Student: The target is a bacterial DUF2249 domain-containing protein.

Target sequence: MFIDDVVKRRKEMKELNVVSIVPKERHSLIFRTFDELGKGDSFILINDHDPKPLYYQFLHEKEGLFIWEYLEQGPELWRVKITKS

Starting nanobody, numbered sequentially: QVQLQESGGGLVQAGGSLRLSCAGSGRFSGINIMAWFRQAPGKEREFVSSILLSTGKTVYRDSVKGRFTIARDNAANAVYLQMNSLKPEDTAVYYCAAMDKYPIRTYWGQGTQVTVSS

Structure prediction before any mutation:
Amino acid sequence: MFIDDVVKRRKEMKELNVVSIVPKERHSLIFRTFDELGKGDSFILINDHDPKPLYYQFLHEKEGLFIWEYLEQGPELWRVKITKS
Amino acid sequence: QVQLQESGGGLVQAGGSLRLSCAGSGRFSGINIMAWFRQAPGKEREFVSSILLSTGKTVYRDSVKGRFTIARDNAANAVYLQMNSLKPEDTAVYYCAAMDKYPIRTYWGQGTQVTVSS
């Protein structure tokens, strides 16, 4: 039971799909999701275009505290793994 | 909606200094960060420095720390980059950027050439 719970828990990764989120609300939602992560934890951002402008926001607001990994680079869907480091 | 114009680039010998300016116009109410990027021929555009307009907090690329200083003038919608101890590796087109977060968007200037001769 305990081992099963640990294995199931470590396999789940939060996905945050912002395609349907109103653009003005995206910054707050994304950064709240990041702030709620524990150290070493990640979420996957899903967008319909390159979220590079968001990367620039992270560079400034979270300098030295994040890892950015493109998992999928379009053309229709963009997936970025964002890790709290 | 936001327009940025860089100036102050030019040719300078290694060890020299330059001060870049970026004047912004248009609707700046949503802009929270201004920044400098650079691009050398055949390379990708790379981050140099940024400043948070509300607090003045700065971030620098490691290779320019201690040599470059970013500064802001919020009343003028302007940002500056003081570049000291310039190296040939600093040769690039320097771009000003203004970053909006509502919605998340980056506006770019046209760039200004910096050439550092040895």

All structures and binding effects here are computed predictions, not measurements.

The binder's Ser50, in CDR2, hydrogen-bonds to and rests against the target's His60. What's the verdict on glycine in its place?

Tutor: Unfavorable: much weaker predicted binding, with no reliable pose. Glycine has no hydroxyl, so losing that bond is the likely cause.

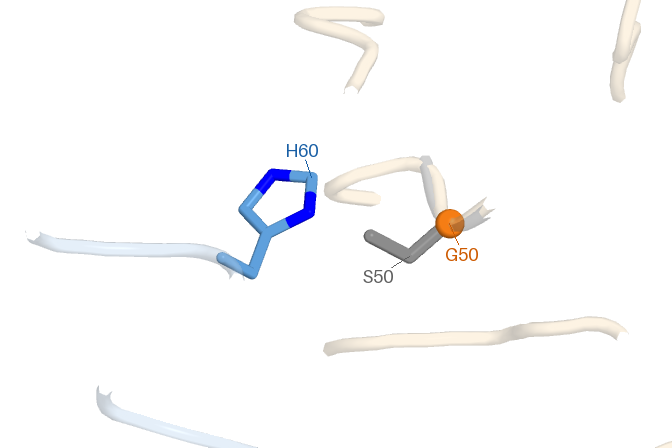
Glycine replacing Ser50 near target His60, laid onto the earlier pose, with the old side chain gray, the new residue orange and the target blue. Each close-up shows one of several predicted models, with close polar atoms joined by dashes; the discussion ignores those that don't recur across predictions.

Student: How does aspartate in place of Ser50, plus valine in place of Ile51, which grazes His60, stack up?

Tutor: Far behind in the predictions, without a dependable pose. Aspartate's charge may suit the site poorly, but the two mutations can't be separated.

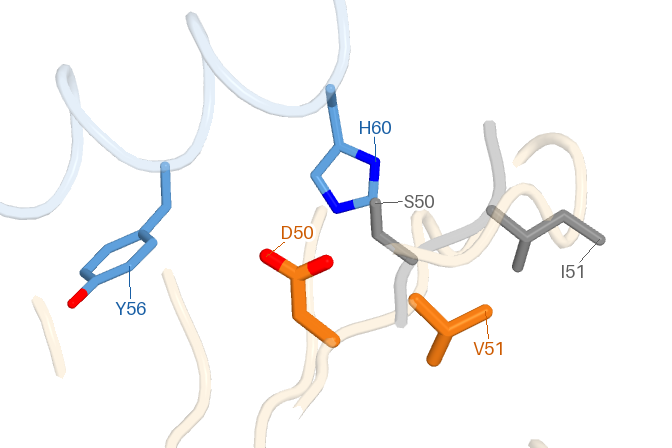
Binder Asp50 and Val51 beside target Tyr56 and His60.

Student: In CDR3, Ile104 lies against the target's His27, Pro53 and Leu54. Will asparagine there bind worse?

Tutor: Yes, worse, as modelled, and the pose becomes uncertain. A polar amide probably suits this largely hydrophobic patch poorly.

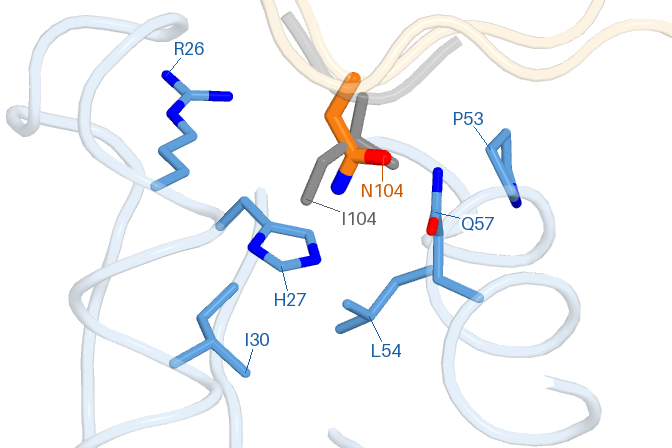
Binder Asn104, laid onto the earlier pose, near target His27, Pro53 and Leu54.

Student: Glutamine in place of Thr106, a CDR3 residue that just brushes target Pro53, would impair recognition. True?

Tutor: Not true; predicted recognition stays steady. Glutamine reaches Pro53 properly, and binder Val59 meets target Leu59, apparently to little benefit. We keep the starting design.

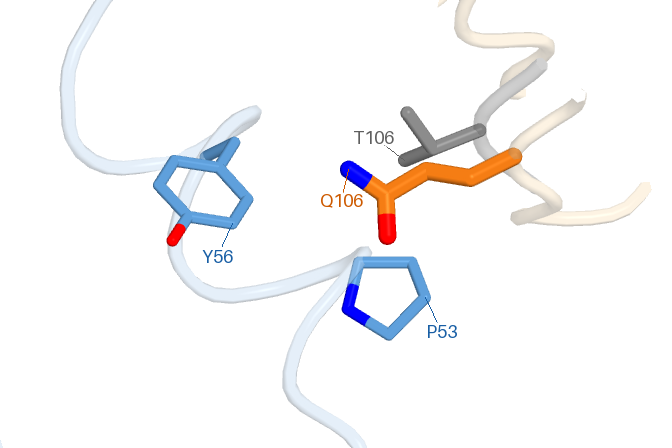
Binder Gln106 beside target Pro53 and Tyr56.

Student: What does valine in place of Ser50, with serine in place of Thr106, do to binding?

Tutor: It weakens predicted binding greatly, leaving no trustworthy pose. Valine can't make serine's bond to His60, though the second mutation may contribute.

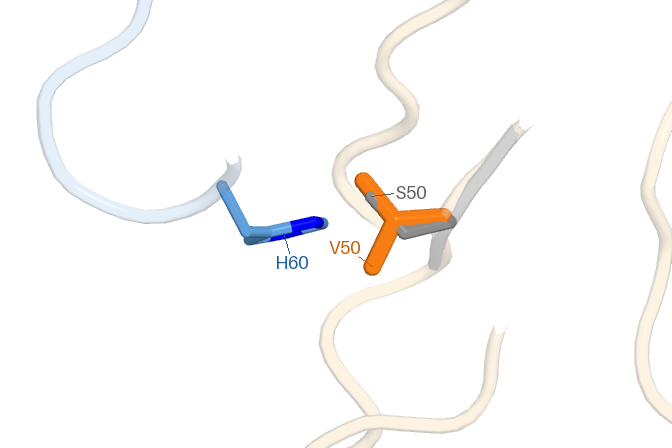
Binder Val50, laid onto the earlier pose, near target His60.

Student: CDR3's Asp100 bonds through its backbone to target Gln57. Does binding get worse or better with serine there and valine in place of Ile104?

Tutor: Most likely neither, by the predictions. The backbone bond survives and valine covers isoleucine's three partners, which may explain it. Binder Lys101 gains contact with Gln57, and Val59 with target Leu59, but neither mutation is kept.

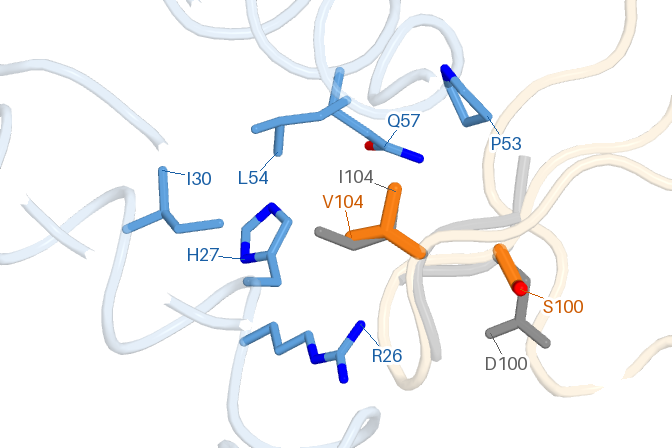
Binder Val104 and Ser100 with target His27, Pro53, Leu54 and Gln57.

Student: What's the verdict on phenylalanine in place of Ser50, His60's hydrogen-bond partner?

Tutor: Unfavorable: far weaker computed binding and no settled pose. The ring lacks a hydroxyl and may crowd the histidine.

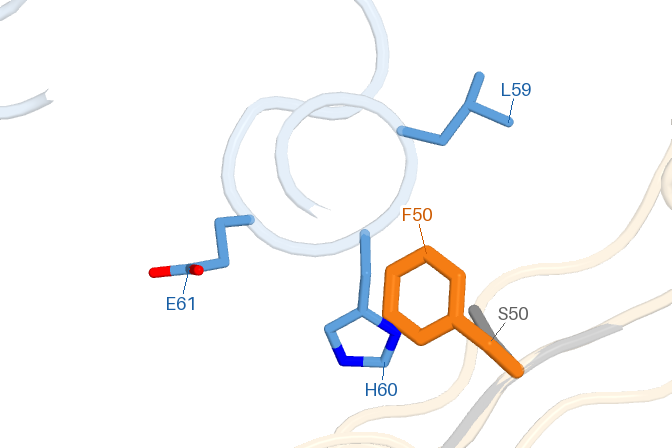
Binder Phe50, laid onto the earlier pose, near target Leu59, His60 and Glu61.

Student: How does a candidate with glutamate in place of Ser50 compare with the best design so far?

Tutor: It is predicted to fall far behind, with no credible pose. Glutamate can accept hydrogen bonds, so polarity alone seems insufficient; size and charge probably matter.

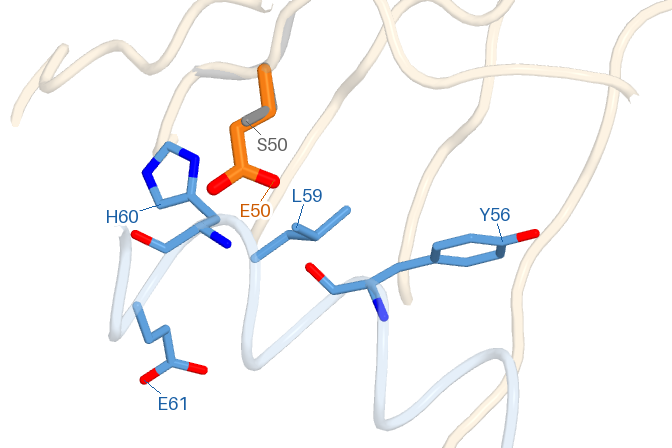
Binder Glu50, laid onto the earlier pose, near target Tyr56, His60 and Glu61.

Student: Will leucine in place of Ile104, on the His27, Pro53 and Leu54 patch, bind worse?

Tutor: No, better, in the prediction, and we carry it forward. The pose shifts: Leu104 lies against target Pro51 and bonds through its backbone to His49. Binder Asn32, Ile33 and Val59 gain packing on target Gln57, Tyr56 and Leu59 respectively, while binder Pro103 leaves Pro23. Leucine stays hydrophobic but branches farther from the backbone, which may permit this new seating.

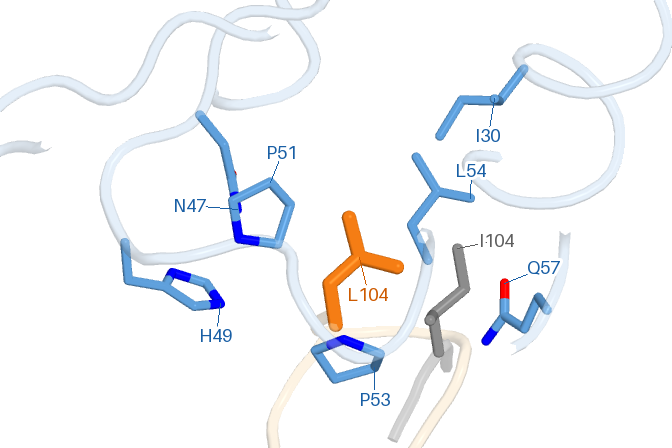
Binder Leu104 among target His49, Pro51, Pro53 and Leu54.

Student: CDR1's Ile33 now touches target Tyr56, Gln57 and His60. Leucine in its place would impair recognition. True?

Tutor: True; predicted recognition suffers badly, and no pose is convincing. The two residues are isomers, so this spot probably needs isoleucine's particular shape.

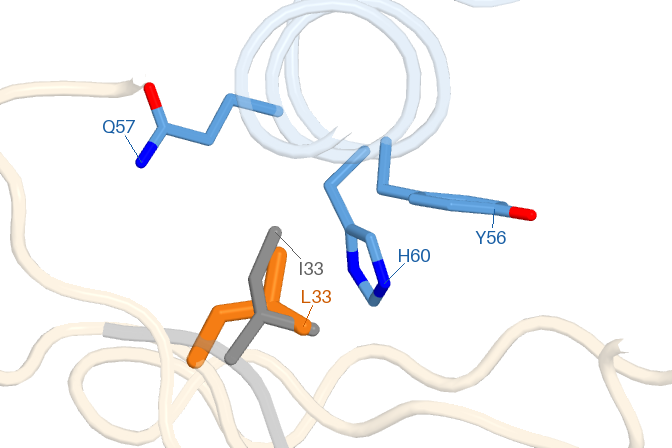
Binder Leu33 near target Tyr56, Gln57 and His60.

Student: CDR2's Lys57 now only skims His60, and CDR3's Tyr102 rests on target Pro23 and Lys24. What do leucine in place of Lys57 and glutamine in place of Tyr102 do?

Tutor: They weaken predicted binding sharply and leave the pose in doubt. Losing an aromatic ring against proline could be costly, but either mutation may be responsible.

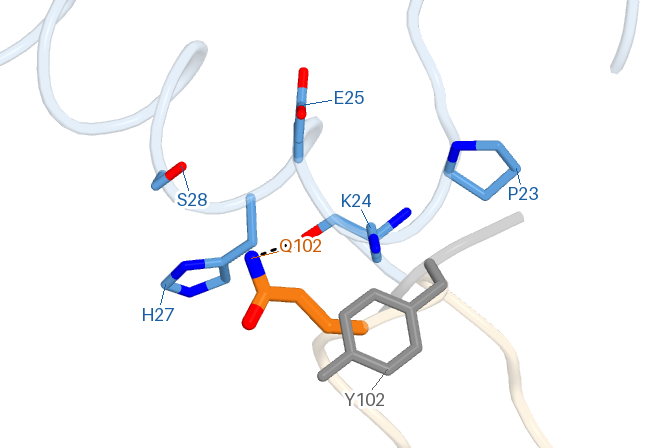
Binder Gln102 near target Pro23, Lys24 and His27.

Student: In CDR2, Val59 touches the target's Leu59 and His60. Is binding worse or better with leucine there and glycine in place of Lys57?

Tutor: Much better, the predictions say, so both stay. Gly57 makes a backbone bond to His60, and the new leucine keeps valine's partners, although Asn32 loses its packing on Gln57. Glycine may free the backbone while leucine fills more space, but neither can be credited alone.

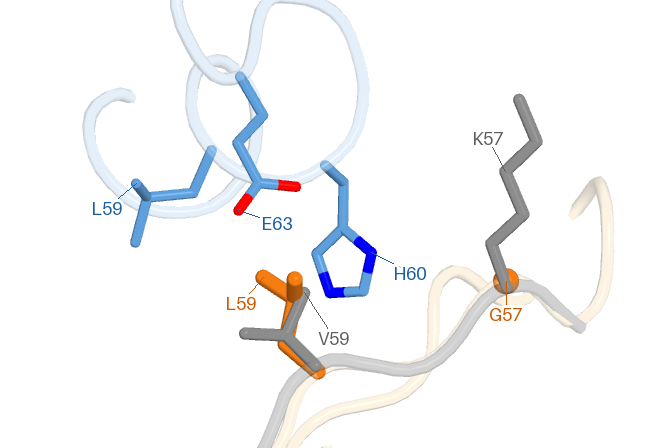
Binder Leu59 and Gly57 with target Leu59, His60 and Glu63.

Student: Pro103 in CDR3 now has a backbone bond to target His49. What's the verdict on threonine in its place?

Tutor: Favorable: stronger predicted binding, making this the best design so far. The bond persists, framework Trp108 meets target Lys52, and Gly57 loses its bond to His60. Removing proline's rigid ring may let the loop settle, though the contacts don't clearly explain the gain.

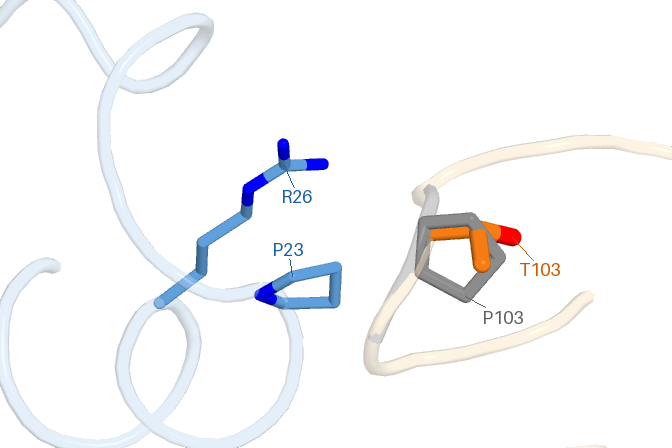
Binder Thr103 near target Pro23 and Arg26.

Student: CDR3's Met99 lies across target Lys52, Pro53 and Tyr56. How does isoleucine in its place stack up?

Tutor: Behind, as modelled. It trades Lys52 for Gln57, and Ser50 gains packing on His60. However, the bonds from Asn32 to Gln57 and Thr103 to His49 disappear, as does Leu104's contact with Pro51. A branched chain probably fits less well than flexible methionine, displacing its neighbours.

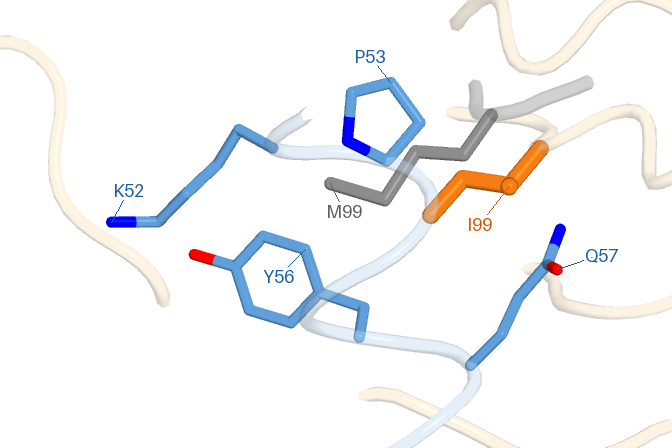
Binder Ile99 with target Lys52, Pro53, Tyr56 and Gln57.

Student: Thr58 in CDR2 hardly reaches His60. Will serine in its place bind worse?

Tutor: No, about equally in the prediction, so threonine stays. Serine's contact is just as marginal, suggesting the methyl group matters little.

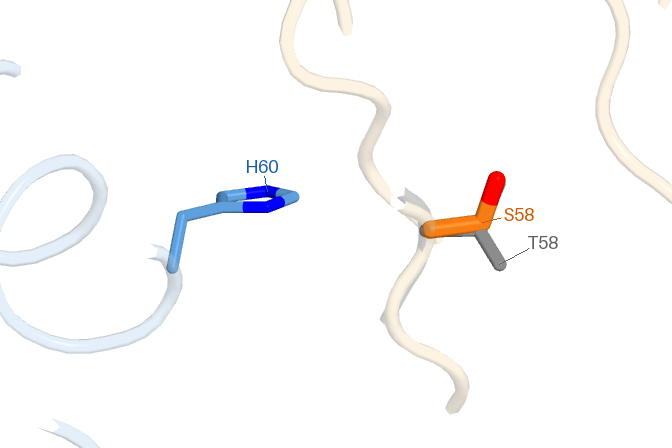
Binder Ser58 near target His60.

Student: Asparagine in place of CDR3's Arg105, which leans on target His49, would impair recognition. True?

Tutor: Not true; computed recognition holds steady. A hydrogen bond to His49 replaces the packing, seemingly an even trade. Arginine stays.

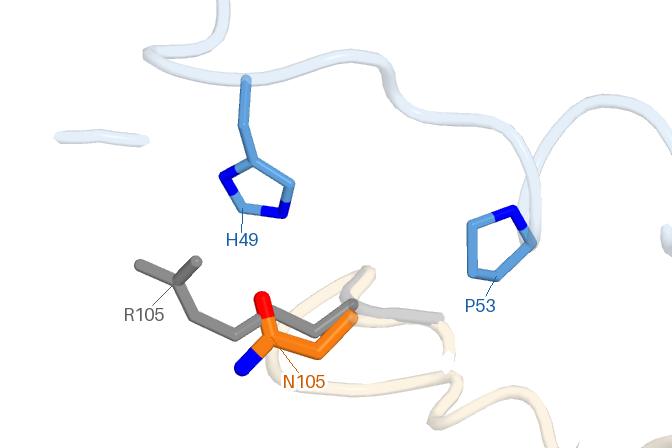
Binder Asn105 near target His49 and Pro53.

Student: Ser50 still hydrogen-bonds to His60. What does leucine in its place do?

Tutor: It weakens predicted binding severely, with no reliable pose. Even in the shifted arrangement, hydrophobic bulk apparently can't replace the small hydroxyl.

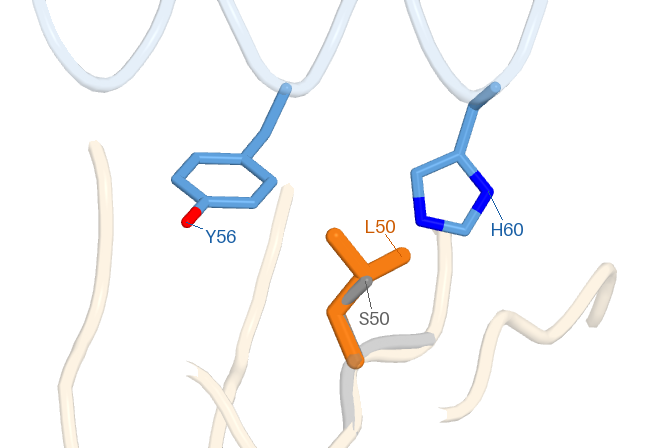
Binder Leu50, laid onto the earlier pose, near target Tyr56 and His60.

Student: CDR2's Leu52 also rests on His60. Is binding worse or better with phenylalanine there and isoleucine in place of Ser50?

Tutor: Much worse, as predicted. Both new residues touch Tyr56, Phe52 keeps His60, and binder Thr55 bonds to and packs against that histidine. But serine's bond is gone, Ile33 loses Gln57 and His60, and framework Phe47 loses Tyr56. The added bulk probably disturbs the fit, though the blame can't be divided.

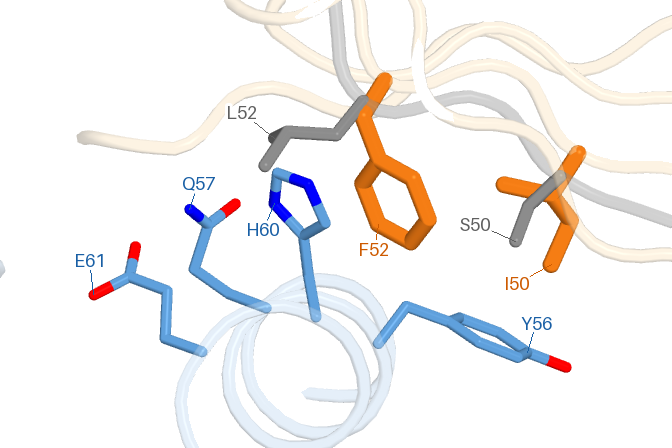
Binder Phe52 and Ile50 with target Tyr56, Gln57 and His60.

Student: Which design comes out best overall?

Tutor: The one carrying Gly57, Leu59, Thr103 and Leu104. It is predicted to bind far better than the start, with a confidently modelled interface.

Final sequence: QVQLQESGGGLVQAGGSLRLSCAGSGRFSGINIMAWFRQAPGKEREFVSSILLSTGGTLYRDSVKGRFTIARDNAANAVYLQMNSLKPEDTAVYYCAAMDKYTLRTYWGQGTQVTVSS

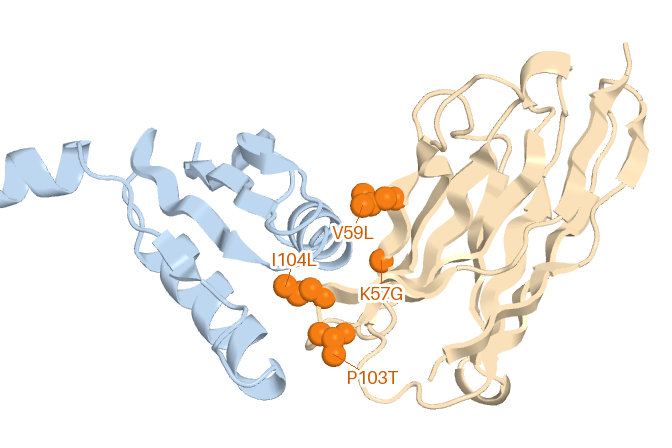
The whole final complex, with the target pale blue, the binder pale orange and the changed side chains as orange spheres.

Student: So what does this target want from a binder?

Tutor: The predictions favor a close fit around its helical Tyr56, Gln57 and His60. On the binder, that means Ser50's small hydroxyl for His60, Asn32's amide for Gln57, and isoleucine at 33 against all three. Leu52 and the binder's Leu59 also cover His60, the latter favored together with Gly57, while framework Phe37 and Phe47 meet Tyr56.

In CDR3, they favor flexible Met99 across Lys52, Pro53 and Tyr56, and Thr103 and hydrophobic Leu104 offering their backbones to His49. Tyr102's ring on Pro23 and Lys24 seems worth keeping, though it was never changed alone. Binder positions 58, 105 and 106 tolerate the polar swaps tried.

Avoid replacing Ser50, putting a polar amide at 104, or assuming that similar hydrophobic residues are interchangeable at 33 and 99. An added contact doesn't by itself improve predicted binding.